A tryptophan stood out on the surface we are going to look at, set in a strand among other aromatic residues and methionines. It belonged to our target, a cyclophilin-like domain-containing protein from Erysipelotrichales, and facing it was a helical minibinder of 84 residues.

Here is the target sequence: MIIQIGNVDLKVSLVDNEATRSLIERLKNGPITIAMNDYAKMEKVGDLGFSLPTDDKHTTTKSGDLILYLGHMFVIYYRPNTWNFTRLGTIENISDNQLQDLLGKGDVVVTLLLEK

And here is the starting binder: MTVEEALKEVKRLKEEYEKKGGEEEANKAYQILHLINLSLKDEEAAEALGEAKEEFKEAVEEGEPDEVILALIDDMIEILEEFQ

The two are predicted to dock like this:
Amino acid sequence: MIIQIGNVDLKVSLVDNEATRSLIERLKNGPITIAMNDYAKMEKVGDLGFSLPTDDKHTTTKSGDLILYLGHMFVIYYRPNTWNFTRLGTIENISDNQLQDLLGKGDVVVTLLLEK
Amino acid sequence: MTVEEALKEVKRLKEEYEKKGGEEEANKAYQILHLINLSLKDEEAAEALGEAKEEFKEAVEEGEPDEVILALIDDMIEILEEFQ
């Protein structure tokens, strides 16, 4: 999967669960654009506009992790937190500083799409 | 998220905060409160919780002691209980 942030395409390594399988099926119908709000210095959060099945587990996040909260909230984590989350995947080949610079301090729009 | 589901999450969040407390745990708690607030379907409950969440954020930023932070979490629990 690709996450497009601004004009930059980044590869995402998806985990295999019910959420990611359903997300892939939706992406076959076209890209998904998510308006994400910054909660400064900690995470970006956006509503998918639809629900995915969850596979919630006690999960400790790291920078670059993609999380599904309550079936419909898409979260990009900057910092570690531990809660009952559904893990979606991780952004590959980006440093913590590069990710923070790319996402910026304010709101950002991201696009999810299949590689093909 | 229903009010009932949000109430369960905030009660669990209180339990997690009580294990250690301090600024780092308060910041982590605020992150979860923000997710809960954004997910809450009841608009009146979301508005009331949002106001209390901002007071919580200010207290964390001011370095208030654990007792104040816990009291603010309890206030949010009471707010959600009124919307059940």

The structures and binding outcomes I describe were all computed predictions, and none was measured experimentally.

That tryptophan was W83, and the binder's first helix lay against it with R12, L13 and E16. The second helix ran across the target's V45, Y69 and F85 and past a loop bearing Y39 and M42. A script chose substitutions in the binder, and each variant was compared with the best design so far, which I'll call the template.

We began with L35M/K57R, which was expected to enhance affinity. In helix 2, L35 had rested on target V45, Y69 and F85, and the more flexible methionine kept V45 and Y69. Position 57, in helix 3, made no lasting contact with the target as either lysine or arginine. Nearby, binder Q31 gained packing on target A40 and E43 and a hydrogen bond to Y77, although binder Y30 lost its bond to target Y39 and binder L38 left V45. Helix 2 may have settled more comfortably, but neither substitution was tested alone. This became the template.

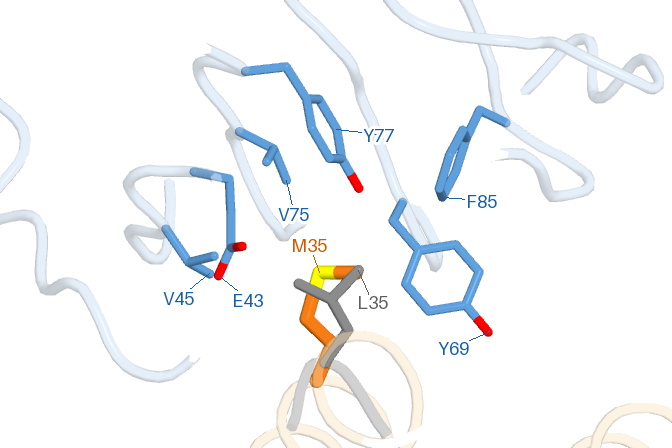
L35M near target V45, Y69 and F85, with the old side chain gray, the new one orange and the target's residues blue. Each close-up shows one of several predicted models, with close polar atoms joined by dashes; the description keeps to bonds found in a majority of the models.

K28R, in helix 2, ranked lower. The lysine had lain against target N81, with a backbone hydrogen bond to it. Arginine spread over N81, T82 and W83, but that bond disappeared, and the wider contact apparently did not make up for it.

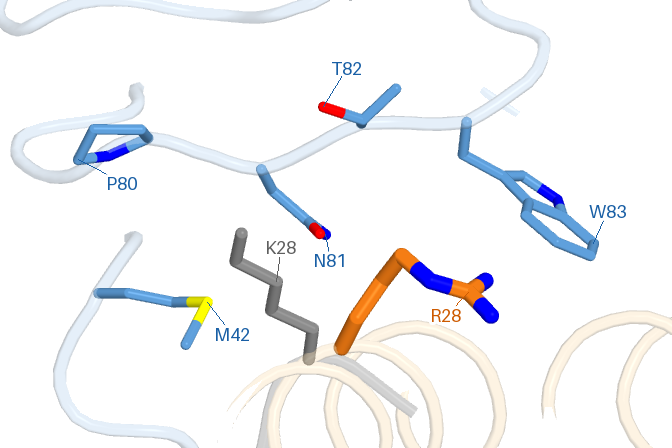
K28R beside target N81, T82 and W83.

E9N/R12F was strongly disfavored by the calculation. In the template, these helix 1 residues both made polar contacts: E9 hydrogen-bonded to target Y69, while R12 lay on W83 and bonded to N84. The variant could not be placed reliably. Asparagine may have been too short, and phenylalanine has no hydrogen-bond donor in its side chain.

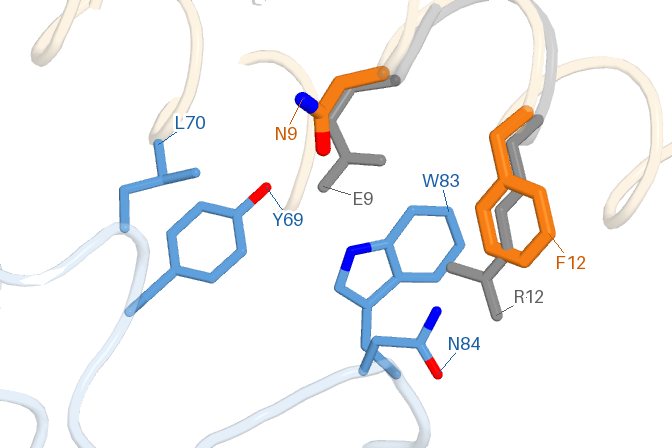
E9N/R12F with target Y69, L70, W83 and N84.

For R12K/H34L, the predicted effect was negative. Lysine still lay on target W83 but lacked arginine's bond to N84. In helix 2, leucine touched target Y39, as histidine had. The missing bond or the loss of the histidine ring could have been responsible.

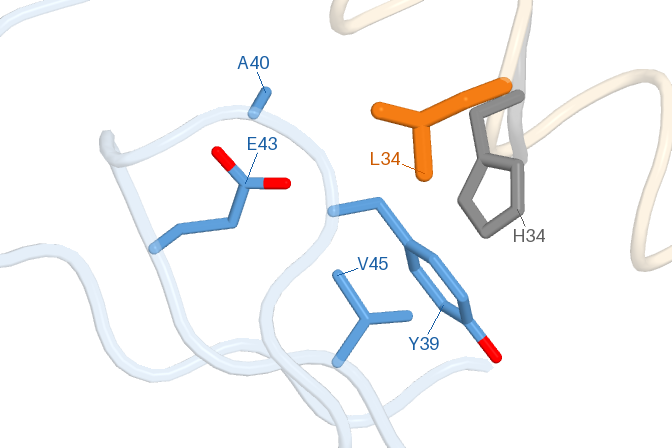
H34L near target Y39, A40, E43 and V45.

L13W was predicted to be deleterious. The helix 1 leucine had been in contact with target W83, and with tryptophan in its place the binding arrangement became uncertain. Perhaps there was no room for another large ring.

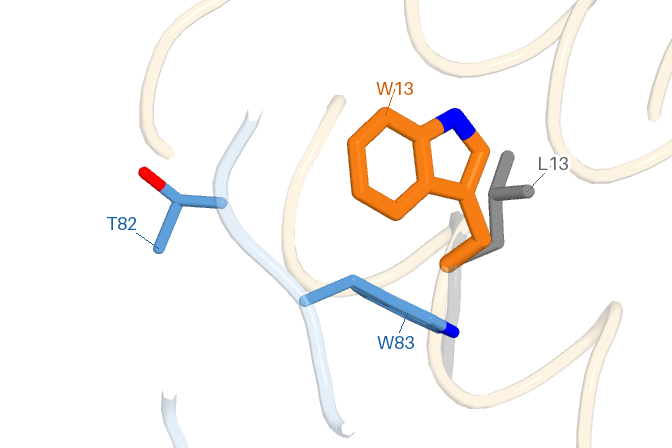
L13W facing target T82 and W83.

E16P/Y30N was predicted to be neutral. Proline in helix 1 only grazed target W83, where glutamate had rested. Y30 in helix 2 had touched target A40, and asparagine merely brushed A40 and Y39. Binder L38 left target M73, but helix 3 now reached Y39, through a hydrogen bond from K53 and packing from R57. Gains and losses may have canceled, and the template stayed.

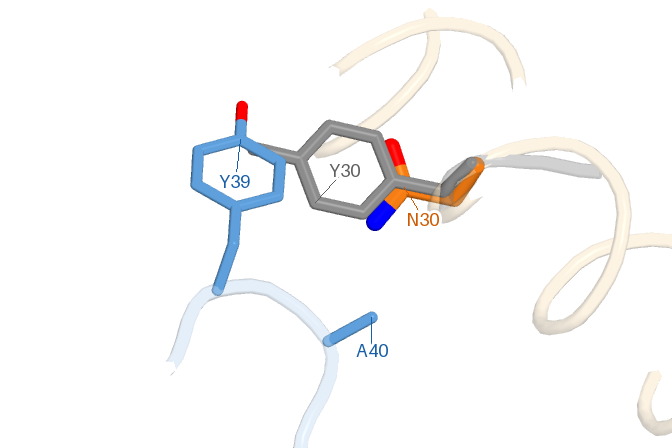
Y30N beside target Y39 and A40.

I32E was expected to reduce affinity sharply. This helix 2 isoleucine sat against the target's Y69, W83 and F85, and no dependable arrangement emerged with glutamate. A carboxylate among those rings would give up water and get little back, which probably explains the result.

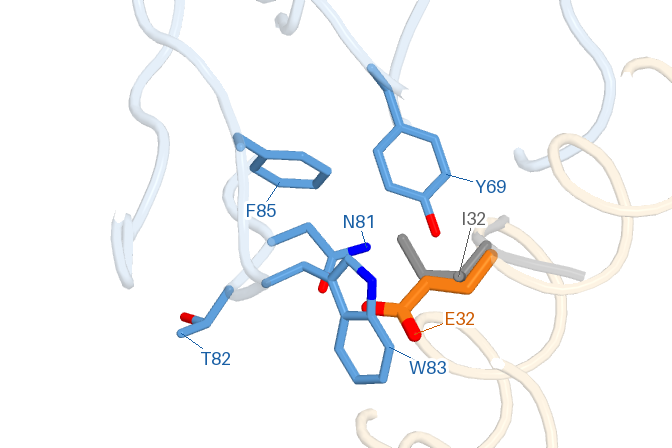
I32E, laid onto the earlier design's pose, among target Y69, W83 and F85.

H34R/L38M, both in helix 2, ranked below the template. Arginine traded histidine's contact with target Y39 for a hydrogen bond to N37, while methionine touched target M73 as leucine had. Farther along the helix, K28 lost its backbone bond to target N81, Y30 left A40, and Q31 lost its bond to Y77. The new bond seems to have come at the expense of the helix's overall fit.

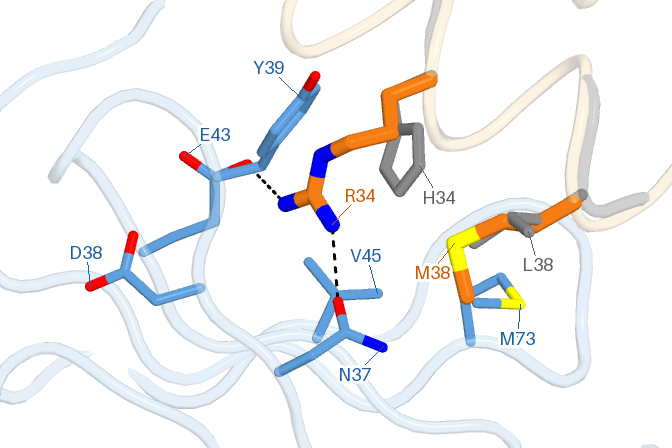
H34R/L38M with target N37, Y39 and M73.

Y30I/R57K was favored by the calculation. Isoleucine lay on target Y39, whereas the tyrosine had touched A40. Position 57, back to its original lysine, went from no stable contact to resting on Y39 too, and binder K53 and E54 both hydrogen-bonded to that tyrosine. As with Y30N, a smaller residue at 30 coincided with helix 3 reaching the target, so it may have opened the way, though the two substitutions shared the credit. Both went into the template.

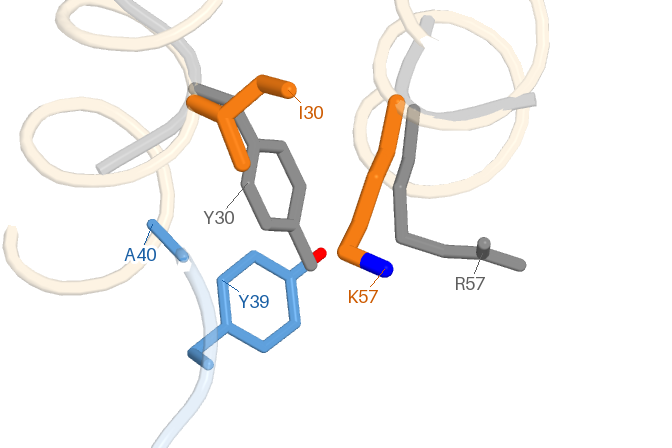
Y30I/R57K around target Y39 and A40.

The predicted effect of Q31R/M35N was strongly negative. Both positions were central to helix 2. Q31 had fitted among target A40, M42, E43 and Y77, bonding to Y77 and N81, and M35 had covered V45, Y69 and M73. The model found no convincing placement for the variant. Arginine may have overfilled its niche, and asparagine offered little to a hydrophobic patch.

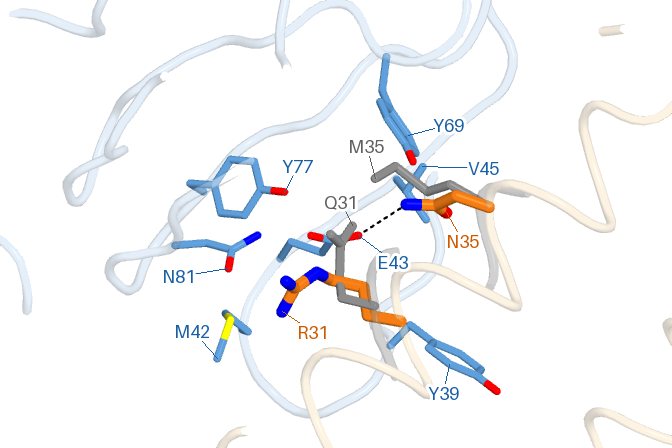
Q31R/M35N with target M42, E43, V45, Y69, Y77 and N81.

L13M ranked far lower. Methionine touched target W83 just as leucine had, so the contacts did not explain the drop. Together with L13W, it suggested that leucine's particular shape mattered here.

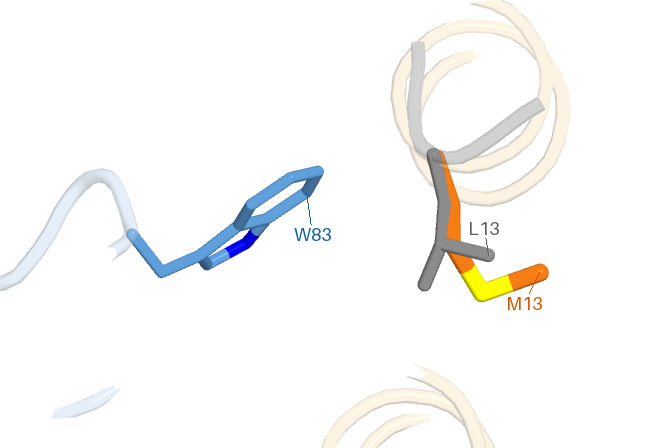
L13M against target W83.

E9Q/K57R was predicted to be highly deleterious. E9 had bonded to target Y69 and K57 had rested on Y39, and the variant's position was left in doubt. Both variants that replaced E9 with a neutral amide fared badly, hinting that a carboxylate was the better partner for the tyrosine hydroxyl, but each carried another substitution.

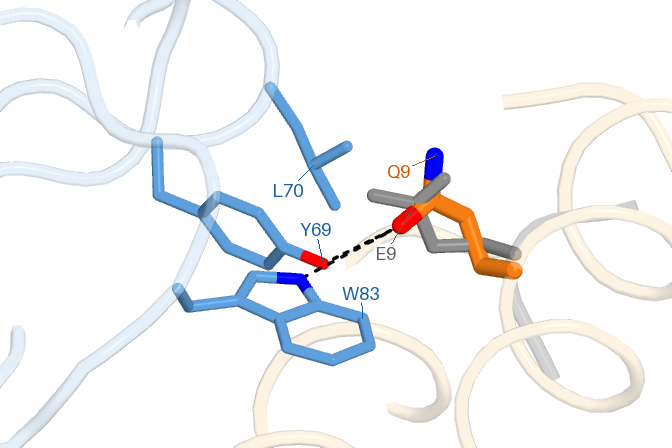
E9Q near target Y69, L70 and W83.

The calculation heavily disfavored R12W/Q31M. Tryptophan kept arginine's contact with target W83. Methionine at 31 touched target Y39, A40, E43 and V45, and binder M35 picked up V75, but glutamine's hydrogen bonds to Y77 and N81 were gone. Hydrophobic contact was probably a poor exchange for those bonds, though the bulk at 12 may also have hurt.

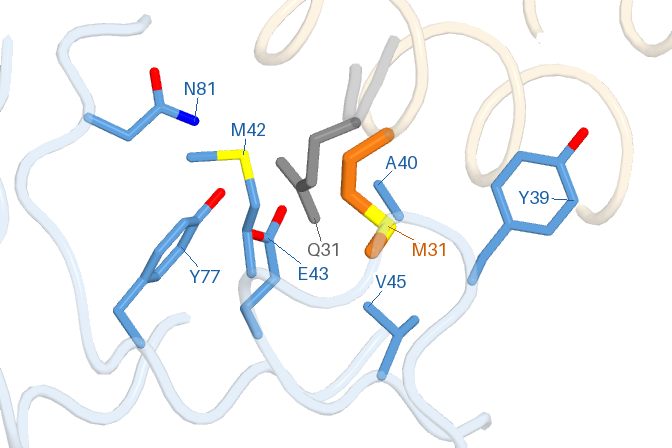
Q31M among target Y39, A40, E43, V45, Y77 and N81.

K28D was expected to reduce affinity. Aspartate formed a salt bridge with target R79 and still touched N81, but the backbone bond to N81 was lost, and binder Q31 slipped off target A40. Arginine had lost the same bond, so that bond looked more valuable than the new contacts made with either charge.

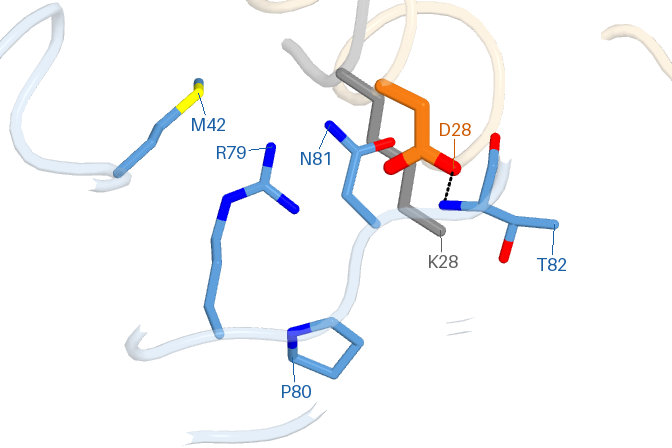
K28D with target R79, P80 and N81.

With I32V/K53I, the predicted effect was large and negative. I32 had met target Y69, W83 and F85, and K53 had bonded to Y39. No trustworthy complex emerged. Valine may have underfilled the aromatic cluster, and an isoleucine side chain at 53 could not make the hydrogen bond.

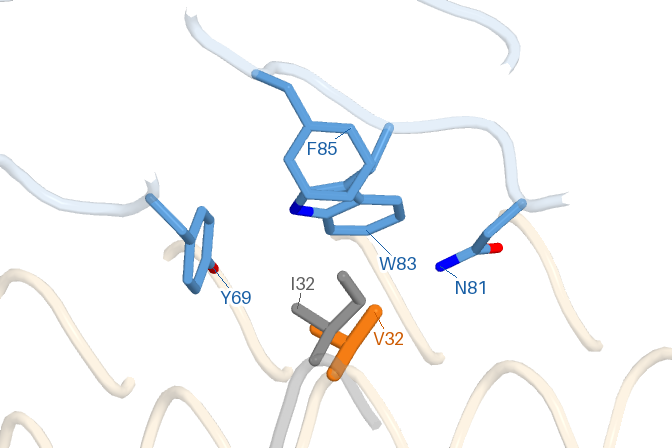
I32V among target Y69, N81, W83 and F85.

H34L, this time alone, ranked far below the template. Histidine had lain against target Y39, and with leucine the binder's placement was unclear. Leucine had kept that contact in the earlier double variant, on a different template. The histidine ring may have mattered more once other binder residues had gathered around Y39.

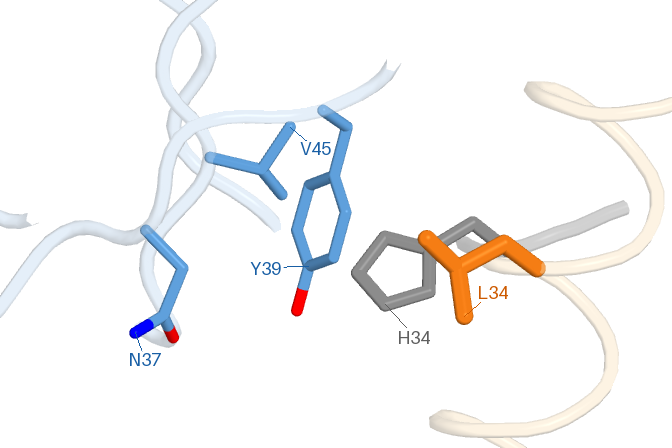
H34L near target N37, Y39 and V45.

M35Q/K53P was expected to reduce affinity substantially. Glutamine retained target V45 and Y69 but not M73, and proline only skimmed Y39, where lysine had bonded. Binder K28 gained contact with target W83 and a bond to the T82 backbone, but Q31 left A40 and M42, and I32 left F85. An amide on a hydrophobic patch and a proline within helix 3 were both plausible causes.

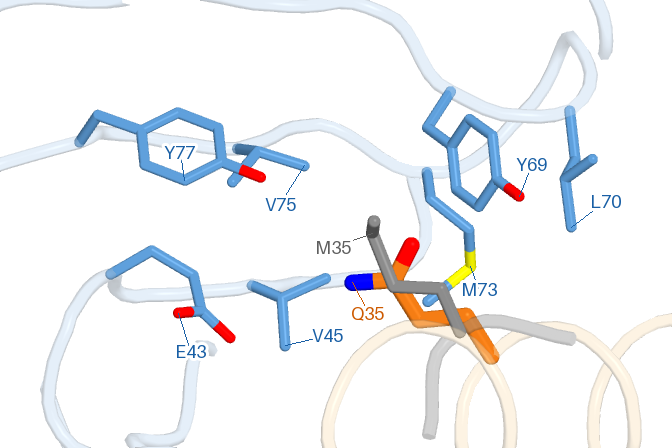
M35Q with target V45, Y69 and M73.

Q31N was predicted to be strongly beneficial. Asparagine, one methylene shorter, preserved the hydrogen bonds to target Y77 and N81 and the packing on M42, E43 and Y77. It gave up A40, which binder I30 now touched. The shorter amide may have made the same bonds with less flexibility to lose, or let helix 2 sit closer. It was carried forward.

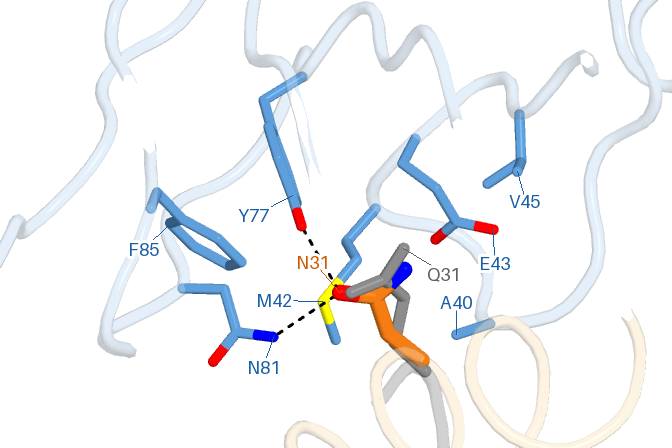
Q31N among target A40, M42, E43, Y77 and N81.

That variant was the best overall. It differed from the start by Y30I/Q31N/L35M, ranked far higher, and had a confidently predicted interface.

Here is its sequence: MTVEEALKEVKRLKEEYEKKGGEEEANKAINILHMINLSLKDEEAAEALGEAKEEFKEAVEEGEPDEVILALIDDMIEILEEFQ

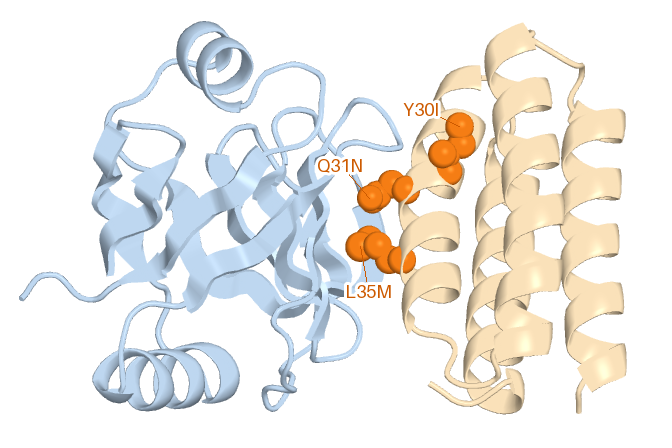
The final complex, with the target pale blue, the binder pale orange and the side chains that differ from the start as orange spheres.

So what did this target want from a binder? The predictions favored a second helix with a small amide at 31, bonding to target Y77 and N81, next to hydrophobic side chains: isoleucine at 32 against Y69, W83 and F85, and methionine at 35 on V45 and Y69. They favored lysine at 28, where the backbone bond to N81 survived, and leucine at 13 against W83. Around target Y39, they preferred histidine at 34 and a combination of isoleucine at 30 with K53, E54 and K57 from helix 3. Glutamate at 9 and arginine at 12 also looked worth keeping, though they were only ever changed in pairs.

The calculations argued against a negative charge at 32, against tryptophan or methionine at 13 and, less directly, against polar residues at 35 and long replacements at 31. Above all, they disfavored variants that won new contacts while giving up the hydrogen bonds to the target's Y77 or N81.